Q: How does a nanobody cover exposed hydrophobic side chains while accommodating the charges around them? That is the problem at this site on a response regulator receiver protein from Calditrichota.

The target is: MASILFVDDDTQTLILAKLFMEKEGFIVHGCGDTQKARKVLEKNKIDLIITDVGLPGENGLQFYDWLQTQEAYKNIPVLFVSAHAVGFDEHLTKHRDRFIAKPLFFPDLISRLKKELNL

The starting nanobody is: QVQLQESGGGLVQAGGSLRLSCAASGRIDSIDLWGWFRKAPGKEREFVAAIFPSDDETYYADSVKGRFAFSRDNAKNTVYLQMNSLKPEDTAVYYCVAFELKGESGLFRAQPWYWGQGTQVTVSS

Folding the sequences together gives this model.
């Protein structure tokens, strides 16, 4: 039973993600910003993180960089979701296979989650 | 295109029951998720219940579990929310919603949610 942290400032997206992913047997923690996401990480074992790139304040790429500084979290797989083309960003060049374009198609996202978690 | 029209709201005393209906028209056979949301004065819209038409599996917010029941008719064009043991905090405008899984739509923000116009439920103490 894998636990997913989903960070997106769009409440409707969080509700959809929770419903579709929990139907597949995942535990889903939805957060609207990275500060709430940090609190979830402190209180829960998280097996995979999905983060919107375009978060207000600290964005999803900055959040990823912070995760890499944390011994406890640096090995958690991260998938990025983005509404914008990010073709020139260093994170995209380095982590291209981890970016998923919005709008989300939840069956494909769920397939990708299962693949990342060897399920 | 899906159009949703709620009905069945009204005034009821605490402990009472109401059944909300949501009549759907248009391309309803493509809907992958039906839901109810509610909006109380001074609060954000909140999830109430969902049903997956593929297997009629239902999901509920904690605040309504055991009191509300979501169902669909045999023709699949109407969904219902049976609300029992109503409390004053259930007072809200209730919205029927539908969601359609689509592949790439050509526009990143064009993934549709369909919303009804809402029906008022008022629970007096």
């Amino acid at each position: 039973m894998a636990s997913i942290l989903f960070v997106d400032d769009d409440t409707q997206t969080l509700i959809l993600a929770k419903l579709f992913m929990e139907k597949e047997g995942f535990i889903v923690h939805g957060c609207g910003d990275t500060q709430k996401a940090r609190k979830v990480l402190e209180k829960n074992k998280i097996d995979l993180i999905i983060t919107d790139v375009g978060l207000p304040g600290e964005n999803g790429l900055q959040f990823y960089d912070w995760l890499q500084t944390q011994e406890a979290y640096k090995n958690i797989p991260v998938l990025f979701v983005s509404a914008h083309a990010v073709g020139f960003d260093e994170h995209l060049t380095k982590h291209r296979d981890r970016f998923i374009a919005k709008p989300l198609f939840f069956p494909d996202l769920i397939s990708r989650l299962k693949k990342e978690l060897n399920l | 295109q899906v159009q949703l029209q709620e009905s069945g709201g009204g005034l009821v005393q605490a402990g009472g029951s109401l059944r909300l209906s949501c009549a759907a028209s248009g391309r309803i056979d493509s809907i992958d998720l039906w839901g109810w949301f509610r909006k109380a004065p001074g609060k954000e819209r909140e999830f109430v219940a969902a049903i997956f038409p593929s297997d009629d599996e239902t999901y509920y917010a904690d605040s309504v579990k055991g009191r509300f029941a979501f169902s669909r008719d045999n023709a699949k064009n109407t969904v219902y929310l049976q609300m029992n043991s109503l409390k004053p905090e259930d007072t809200a405008v209730y919205y029927c919603v539908a969601f359609e899984l689509k592949g790439e739509s050509g526009l990143f923000r064009a993934q549709p949610w369909y919303w009804g116009q809402g029906t008022q439920v008022t629970v007096s103490s």

A: It begins by laying framework and CDR side chains over target Ile15, Leu16, Leu19 and Phe20, with acidic CDR2 residues beside target Lys23. Numbering runs sequentially along each chain, not by an antibody scheme. All structures and effects on binding here are a prediction model's judgments, not measurements.

Q: What happens with the nanobody mutant p.Asp32Asn + p.Leu33Ile + p.Lys102Ile?

A: In CDR1, Asp32 has no stable partner and Leu33 rests on target Phe20; CDR3's Lys102 grazes target Phe105. Predicted binding is sharply reduced. No reliable pose emerges to show why, and the starting design remains the incumbent, the one to beat.

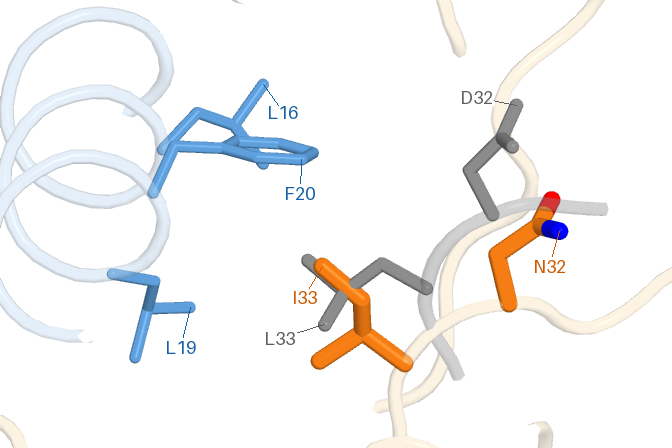
The p.Leu33Ile + p.Asp32Asn changes, old side chains gray and new orange, with target Leu16, Leu19 and Phe20 in blue. The close-ups each come from a single predicted structure, whose polar contacts are dashed; some don't hold up in repeat predictions, and the text doesn't count them.

Q: And p.Lys102Ile + p.Arg109Lys?

A: Both lie in CDR3, where Lys102 brushes target Phe105 and Arg109 makes no lasting contact. The mutant underperforms in silico. Its placement is uncertain, though losing the charge at binder position 102 may matter.

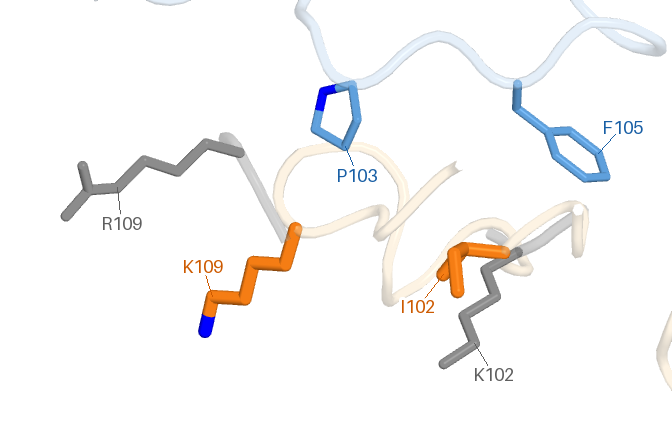
The p.Arg109Lys + p.Lys102Ile changes on the earlier pose, with target Pro103 and Phe105.

Q: What about p.Gly103Ala + p.Arg109Lys?

A: Neither CDR3 residue consistently touches the target. The pair is predicted to destabilize the complex greatly. There is no dependable pose, and contacts do not explain the loss.

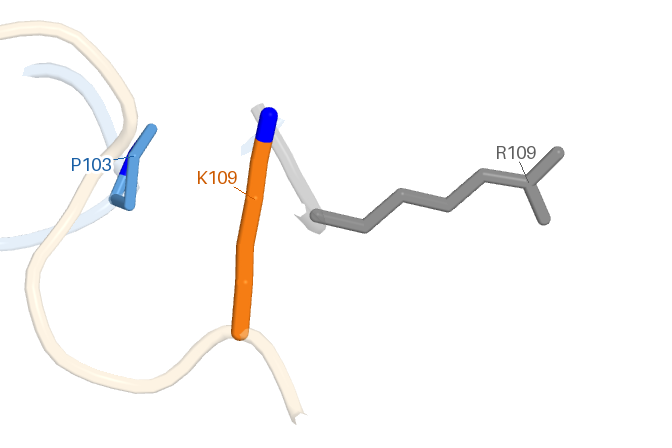
The p.Arg109Lys change on the earlier pose, with target Pro103.

Q: How does p.Lys102Arg + p.Leu107Phe fare?

A: In CDR3, Lys102 skims target Phe105, while Leu107 has no regular partner. Predicted binding is improved, making this the incumbent. Arg102 and Phe107 engage no more than their predecessors, but binder Tyr59 gains a hydrogen bond to the backbone of target Lys23, suggesting an indirect benefit.

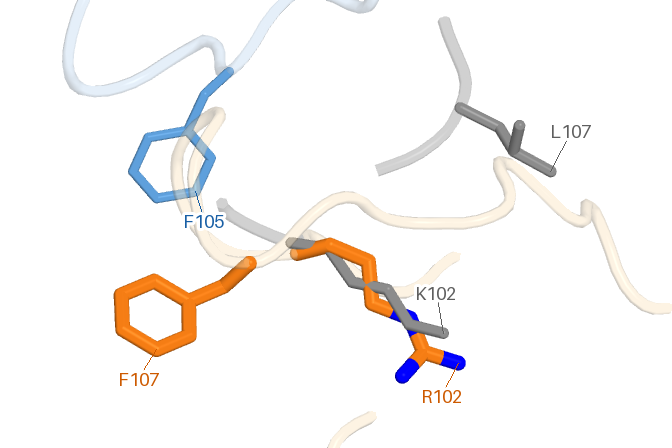
The p.Lys102Arg + p.Leu107Phe changes, with target Phe105.

Q: What does p.Ala50Leu + p.Phe99Glu do?

A: CDR2's Ala50 sits against target Leu19, and CDR3's Phe99 against target Leu16 and Phe20. This mutant underperforms badly in silico. With no trustworthy pose, crowding by leucine and burial of glutamate's charge are only plausible explanations.

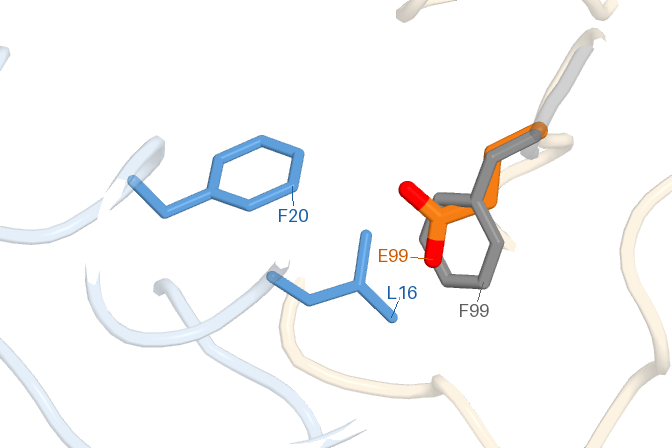
The p.Phe99Glu change on the earlier pose, with target Leu16 and Phe20.

Q: And p.Leu33Met + p.Ala50Val + p.Arg102Ser?

A: The old residues meet target Phe20, Leu19 and, faintly, Phe105, respectively. Predicted binding is greatly reduced. The pose is unresolved; extra bulk at binder position 50 or lost charge at 102 could contribute.

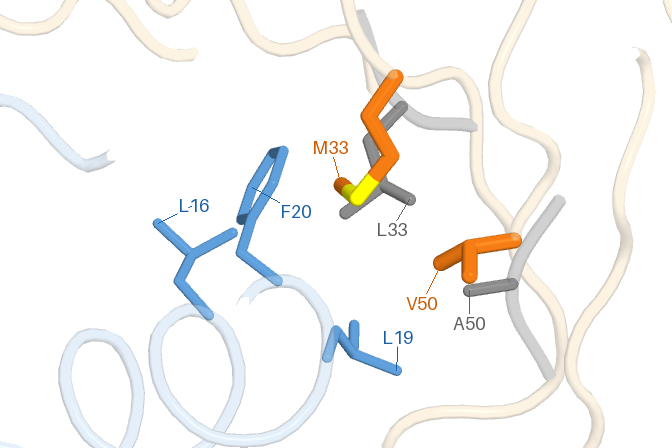
The p.Leu33Met + p.Ala50Val changes, with target Leu16, Leu19 and Phe20.

Q: What of p.Ser54Arg + p.Arg102Ile + p.Glu104Val?

A: CDR2's Ser54 just reaches target Lys23; in CDR3, Arg102 grazes target Phe105 and Glu104 lacks a steady partner. The combination is predicted to destabilize the complex severely. No clear pose results, but arginine near target Lys23 might be repelled.

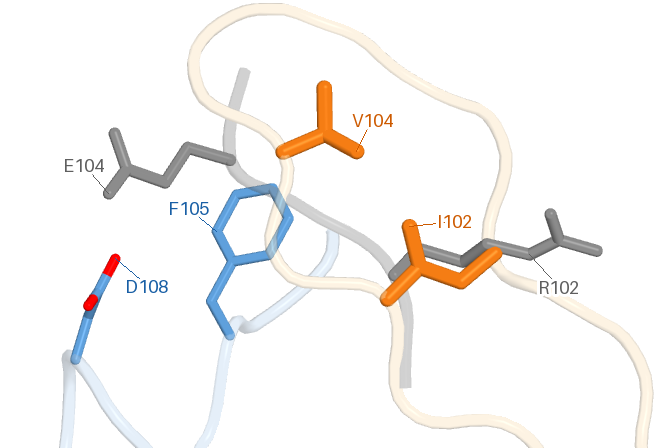
The p.Arg102Ile + p.Glu104Val changes, with target Phe105 and Asp108.

Q: How about p.Phe52Val + p.Asp55Glu + p.Leu101Phe?

A: In CDR2, Phe52 covers target Leu19, Phe20 and Lys23, and Asp55 forms a salt bridge with that lysine. CDR3's Leu101 nestles among target Phe20, Phe105, Phe106 and Pro107. In silico, the mutant underperforms by a wide margin. It cannot be placed reliably, perhaps because resizing these side chains spoils a close fit.

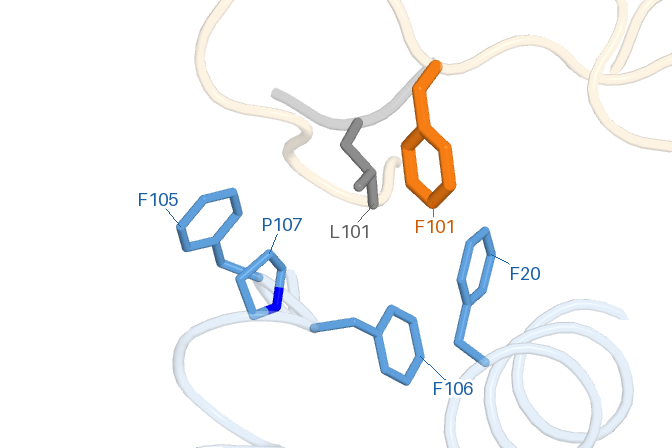
The p.Leu101Phe change, with target Phe20, Phe105, Phe106 and Pro107.

Q: And p.Phe52Thr + p.Tyr59Glu?

A: Both CDR2 rings lie against target Leu19 and Lys23; Phe52 also meets target Phe20, and Tyr59 has its backbone hydrogen bond. Predicted binding is steeply reduced. No convincing pose remains, plausibly because small or charged replacements cannot supply the same hydrophobic cover.

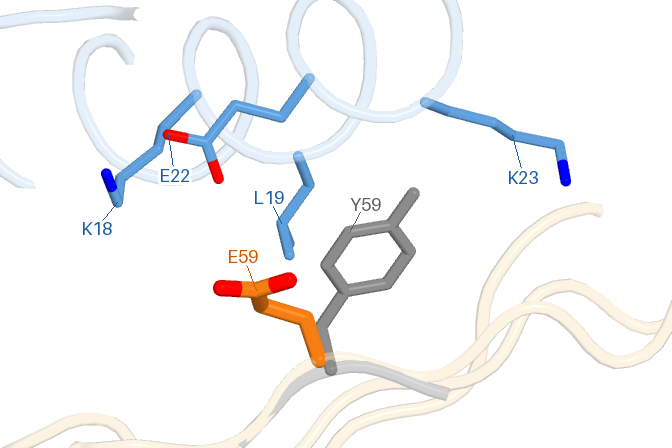
The p.Tyr59Glu change on the earlier pose, with target Lys18, Leu19, Glu22 and Lys23.

Q: What happens with p.Phe99Val + p.Ala110Lys?

A: In CDR3, Phe99 leans on target Leu16 and Phe20, while Ala110 has no stable contact. The pair is predicted to stabilize the complex and is carried forward. Val99 keeps only target Leu16, and binder Tyr59 loses its hydrogen bond, but Lys110 forms a salt bridge with target Asp10. That pairing may outweigh the losses, although neither change is tested alone.

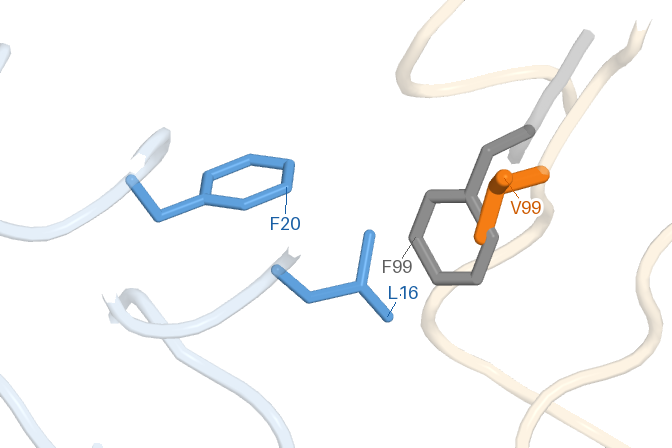
The p.Phe99Val change, with target Leu16 and Phe20.

Q: What about p.Asp56Gly + p.Gly103Ala + p.Arg109Lys?

A: CDR2's Asp56 and CDR3's Gly103 have no regular partners; Arg109 now brushes target Lys102 and Pro103. The mutant heavily underperforms the incumbent in silico. Gly56 stays unengaged, and Lys109 grazes only target Lys102. Ala103 settles against target Phe105, while binder Arg102 loses the packing it has there in the incumbent, so the added methyl may rearrange the loop.

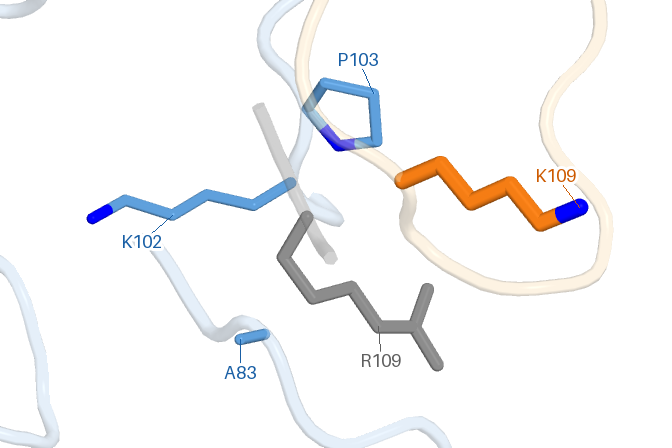
The p.Arg109Lys change, with target Ala83, Lys102 and Pro103.

Q: And p.Glu57Ser + p.Gly103Ala + p.Arg109Lys?

A: CDR2's Glu57 forms a salt bridge with target Lys23; Gly103 is unengaged, and Arg109 skims target Lys102 and Pro103. Predicted binding is markedly reduced. The pose moves, Ser57 offers just a hydrogen bond to target Lys23, and Lys109 disengages. Ala103 grazes target Phe105, against which binder Leu101 and Arg102 no longer pack. Lost charge pairing and lost packing probably both hurt.

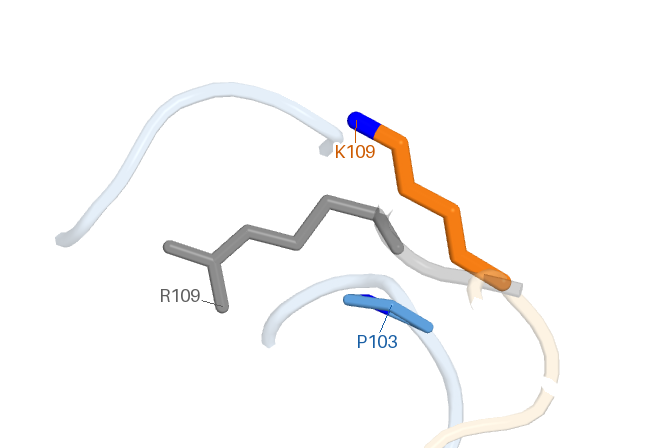
The p.Arg109Lys change, with the old binder laid onto the new pose beside target Pro103.

Q: How does p.Trp34Tyr + p.Phe108Asp + p.Arg109Lys fare?

A: CDR1's Trp34 and CDR3's Phe108 make no lasting contact, and Arg109 lightly touches target Lys102 and Pro103. This mutant outperforms the incumbent in silico and replaces it. Lys109 packs against both of those residues, Asp108 brushes target Ala83 and Lys102, and Tyr34 stays unengaged. Binder Tyr59 regains its hydrogen bond. An acid near the target lysine may help seat the loop; Lys109 also appears in losing mutants, so it cannot simply take the credit.

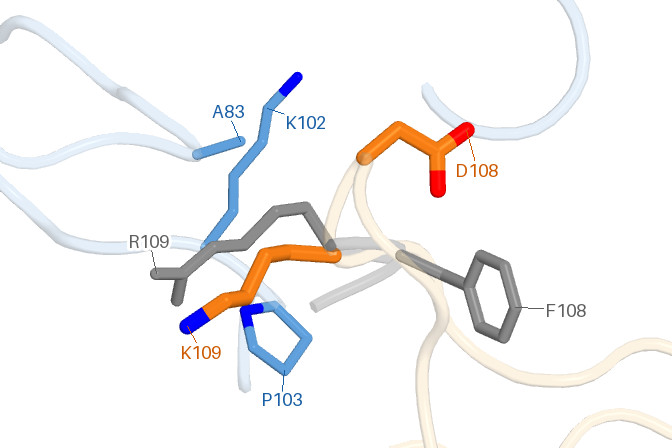
The p.Arg109Lys + p.Phe108Asp changes, with target Ala83, Lys102 and Pro103.

Q: What does p.Arg102Leu + p.Lys110Tyr do?

A: Arg102 rests on target Phe105, and Lys110 pairs with target Asp10. Predicted binding is reduced. Leu102 preserves the packing, but Tyr110 merely skims target Pro103, making the missing salt bridge the likelier cause.

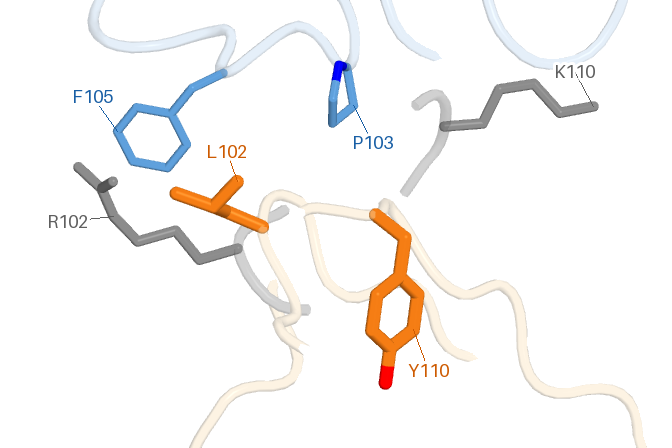
The p.Lys110Tyr + p.Arg102Leu changes, with the old binder laid onto the new pose beside target Pro103 and Phe105.

Q: And p.Leu33Pro + p.Ser105Ile?

A: Leu33 now lies against target Leu19 and Phe20; CDR3's Ser105 has no steady partner. The changes are predicted to destabilize the complex strongly. Pro33 keeps target Phe20 but trades Leu19 for Leu16, and Ile105 just reaches target Pro103. Proline may distort CDR1 while leaving target Leu19 less covered.

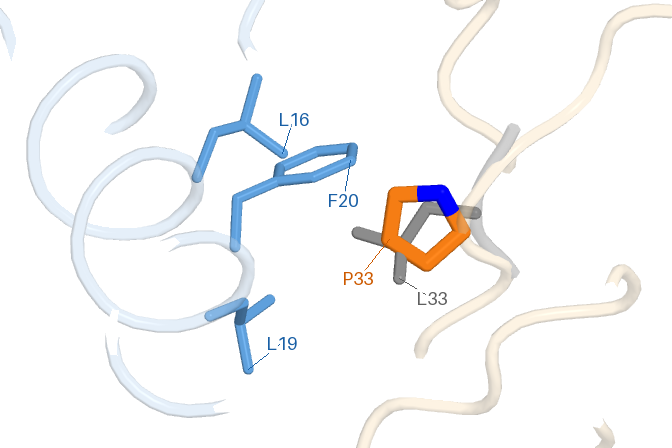
The p.Leu33Pro change, with target Leu16, Leu19 and Phe20.

Q: What of p.Tyr59Phe + p.Arg102Glu + p.Lys109Asn?

A: Tyr59 contacts target Leu19 and Lys23, hydrogen bonding to the latter's backbone. Arg102 meets target Phe105, and Lys109 meets target Lys102 and Pro103. The mutant underperforms drastically in silico. In an altered pose, Phe59 touches target Leu19, Glu22 and Lys23 but lacks the bonding hydroxyl, Glu102 disengages, and Asn109 grazes target Pro103. Binder Leu101 also loses target Phe105, Lys110 its salt bridge, and Gln111 a hydrogen bond to the backbone of target Leu104. Together, the changes appear to unseat CDR3.

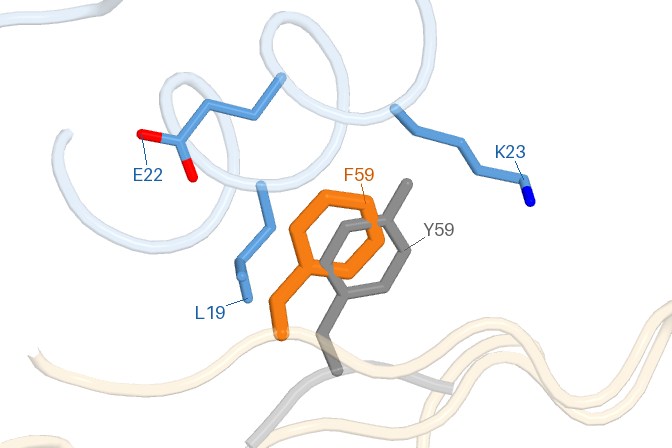
The p.Tyr59Phe change, with target Leu19, Glu22 and Lys23.

Q: How about p.Ala50Met + p.Lys110Ser?

A: Ala50 abuts target Leu19, and Lys110 bridges to target Asp10. Predicted binding is greatly reduced. No credible pose emerges, but methionine may crowd the interface, and serine cannot form a salt bridge.

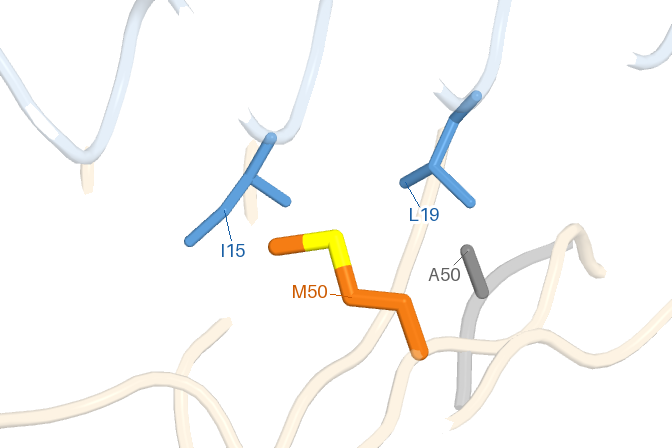
The p.Ala50Met change, with target Ile15 and Leu19.

Q: Which design comes out best?

A: The one carrying p.Trp34Tyr + p.Phe99Val + p.Lys102Arg + p.Leu107Phe + p.Phe108Asp + p.Arg109Lys + p.Ala110Lys. It far outperforms the start in silico, with a confidently predicted interface.

Its sequence is: QVQLQESGGGLVQAGGSLRLSCAASGRIDSIDLYGWFRKAPGKEREFVAAIFPSDDETYYADSVKGRFAFSRDNAKNTVYLQMNSLKPEDTAVYYCVAVELRGESGFDKKQPWYWGQGTQVTVSS

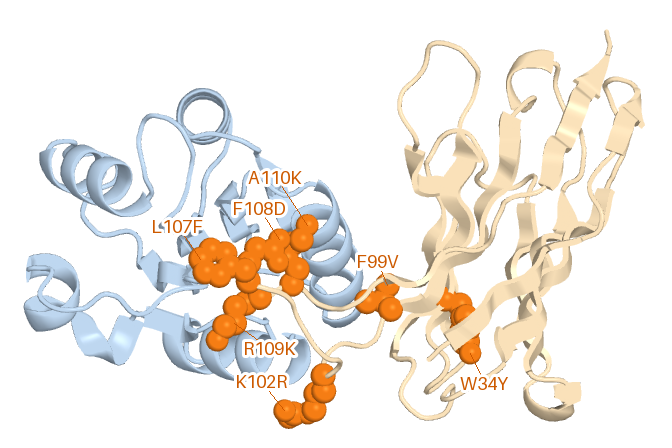
The final complex, target pale blue and binder pale orange, with side chains that differ from the start as orange spheres.

Q: What does this target want from a binder?

A: The predictions favor hydrophobic cover for target Ile15, Leu16, Leu19 and Phe20: aromatic rings at binder positions 37, 47, 52, 59 and 113, aliphatic Leu33 and Val99, and a small Ala50. Binder Leu101 and Arg102 extend that cover to target Phe105.

Around it, they favor complementary charges, with binder Asp55 and Glu57 facing target Lys23 and binder Lys110 facing target Asp10. Binder Lys109 lies along target Lys102 and Pro103, while binder Tyr59 and Gln111 hydrogen bond to the target's backbone.

Because the changes come in groups, the warnings are inferences. The predictions disfavor mutants that enlarge binder Ala50, replace Leu33 or Gly103, strip the CDR2 rings, or remove the positive charge at binder position 102 or 110.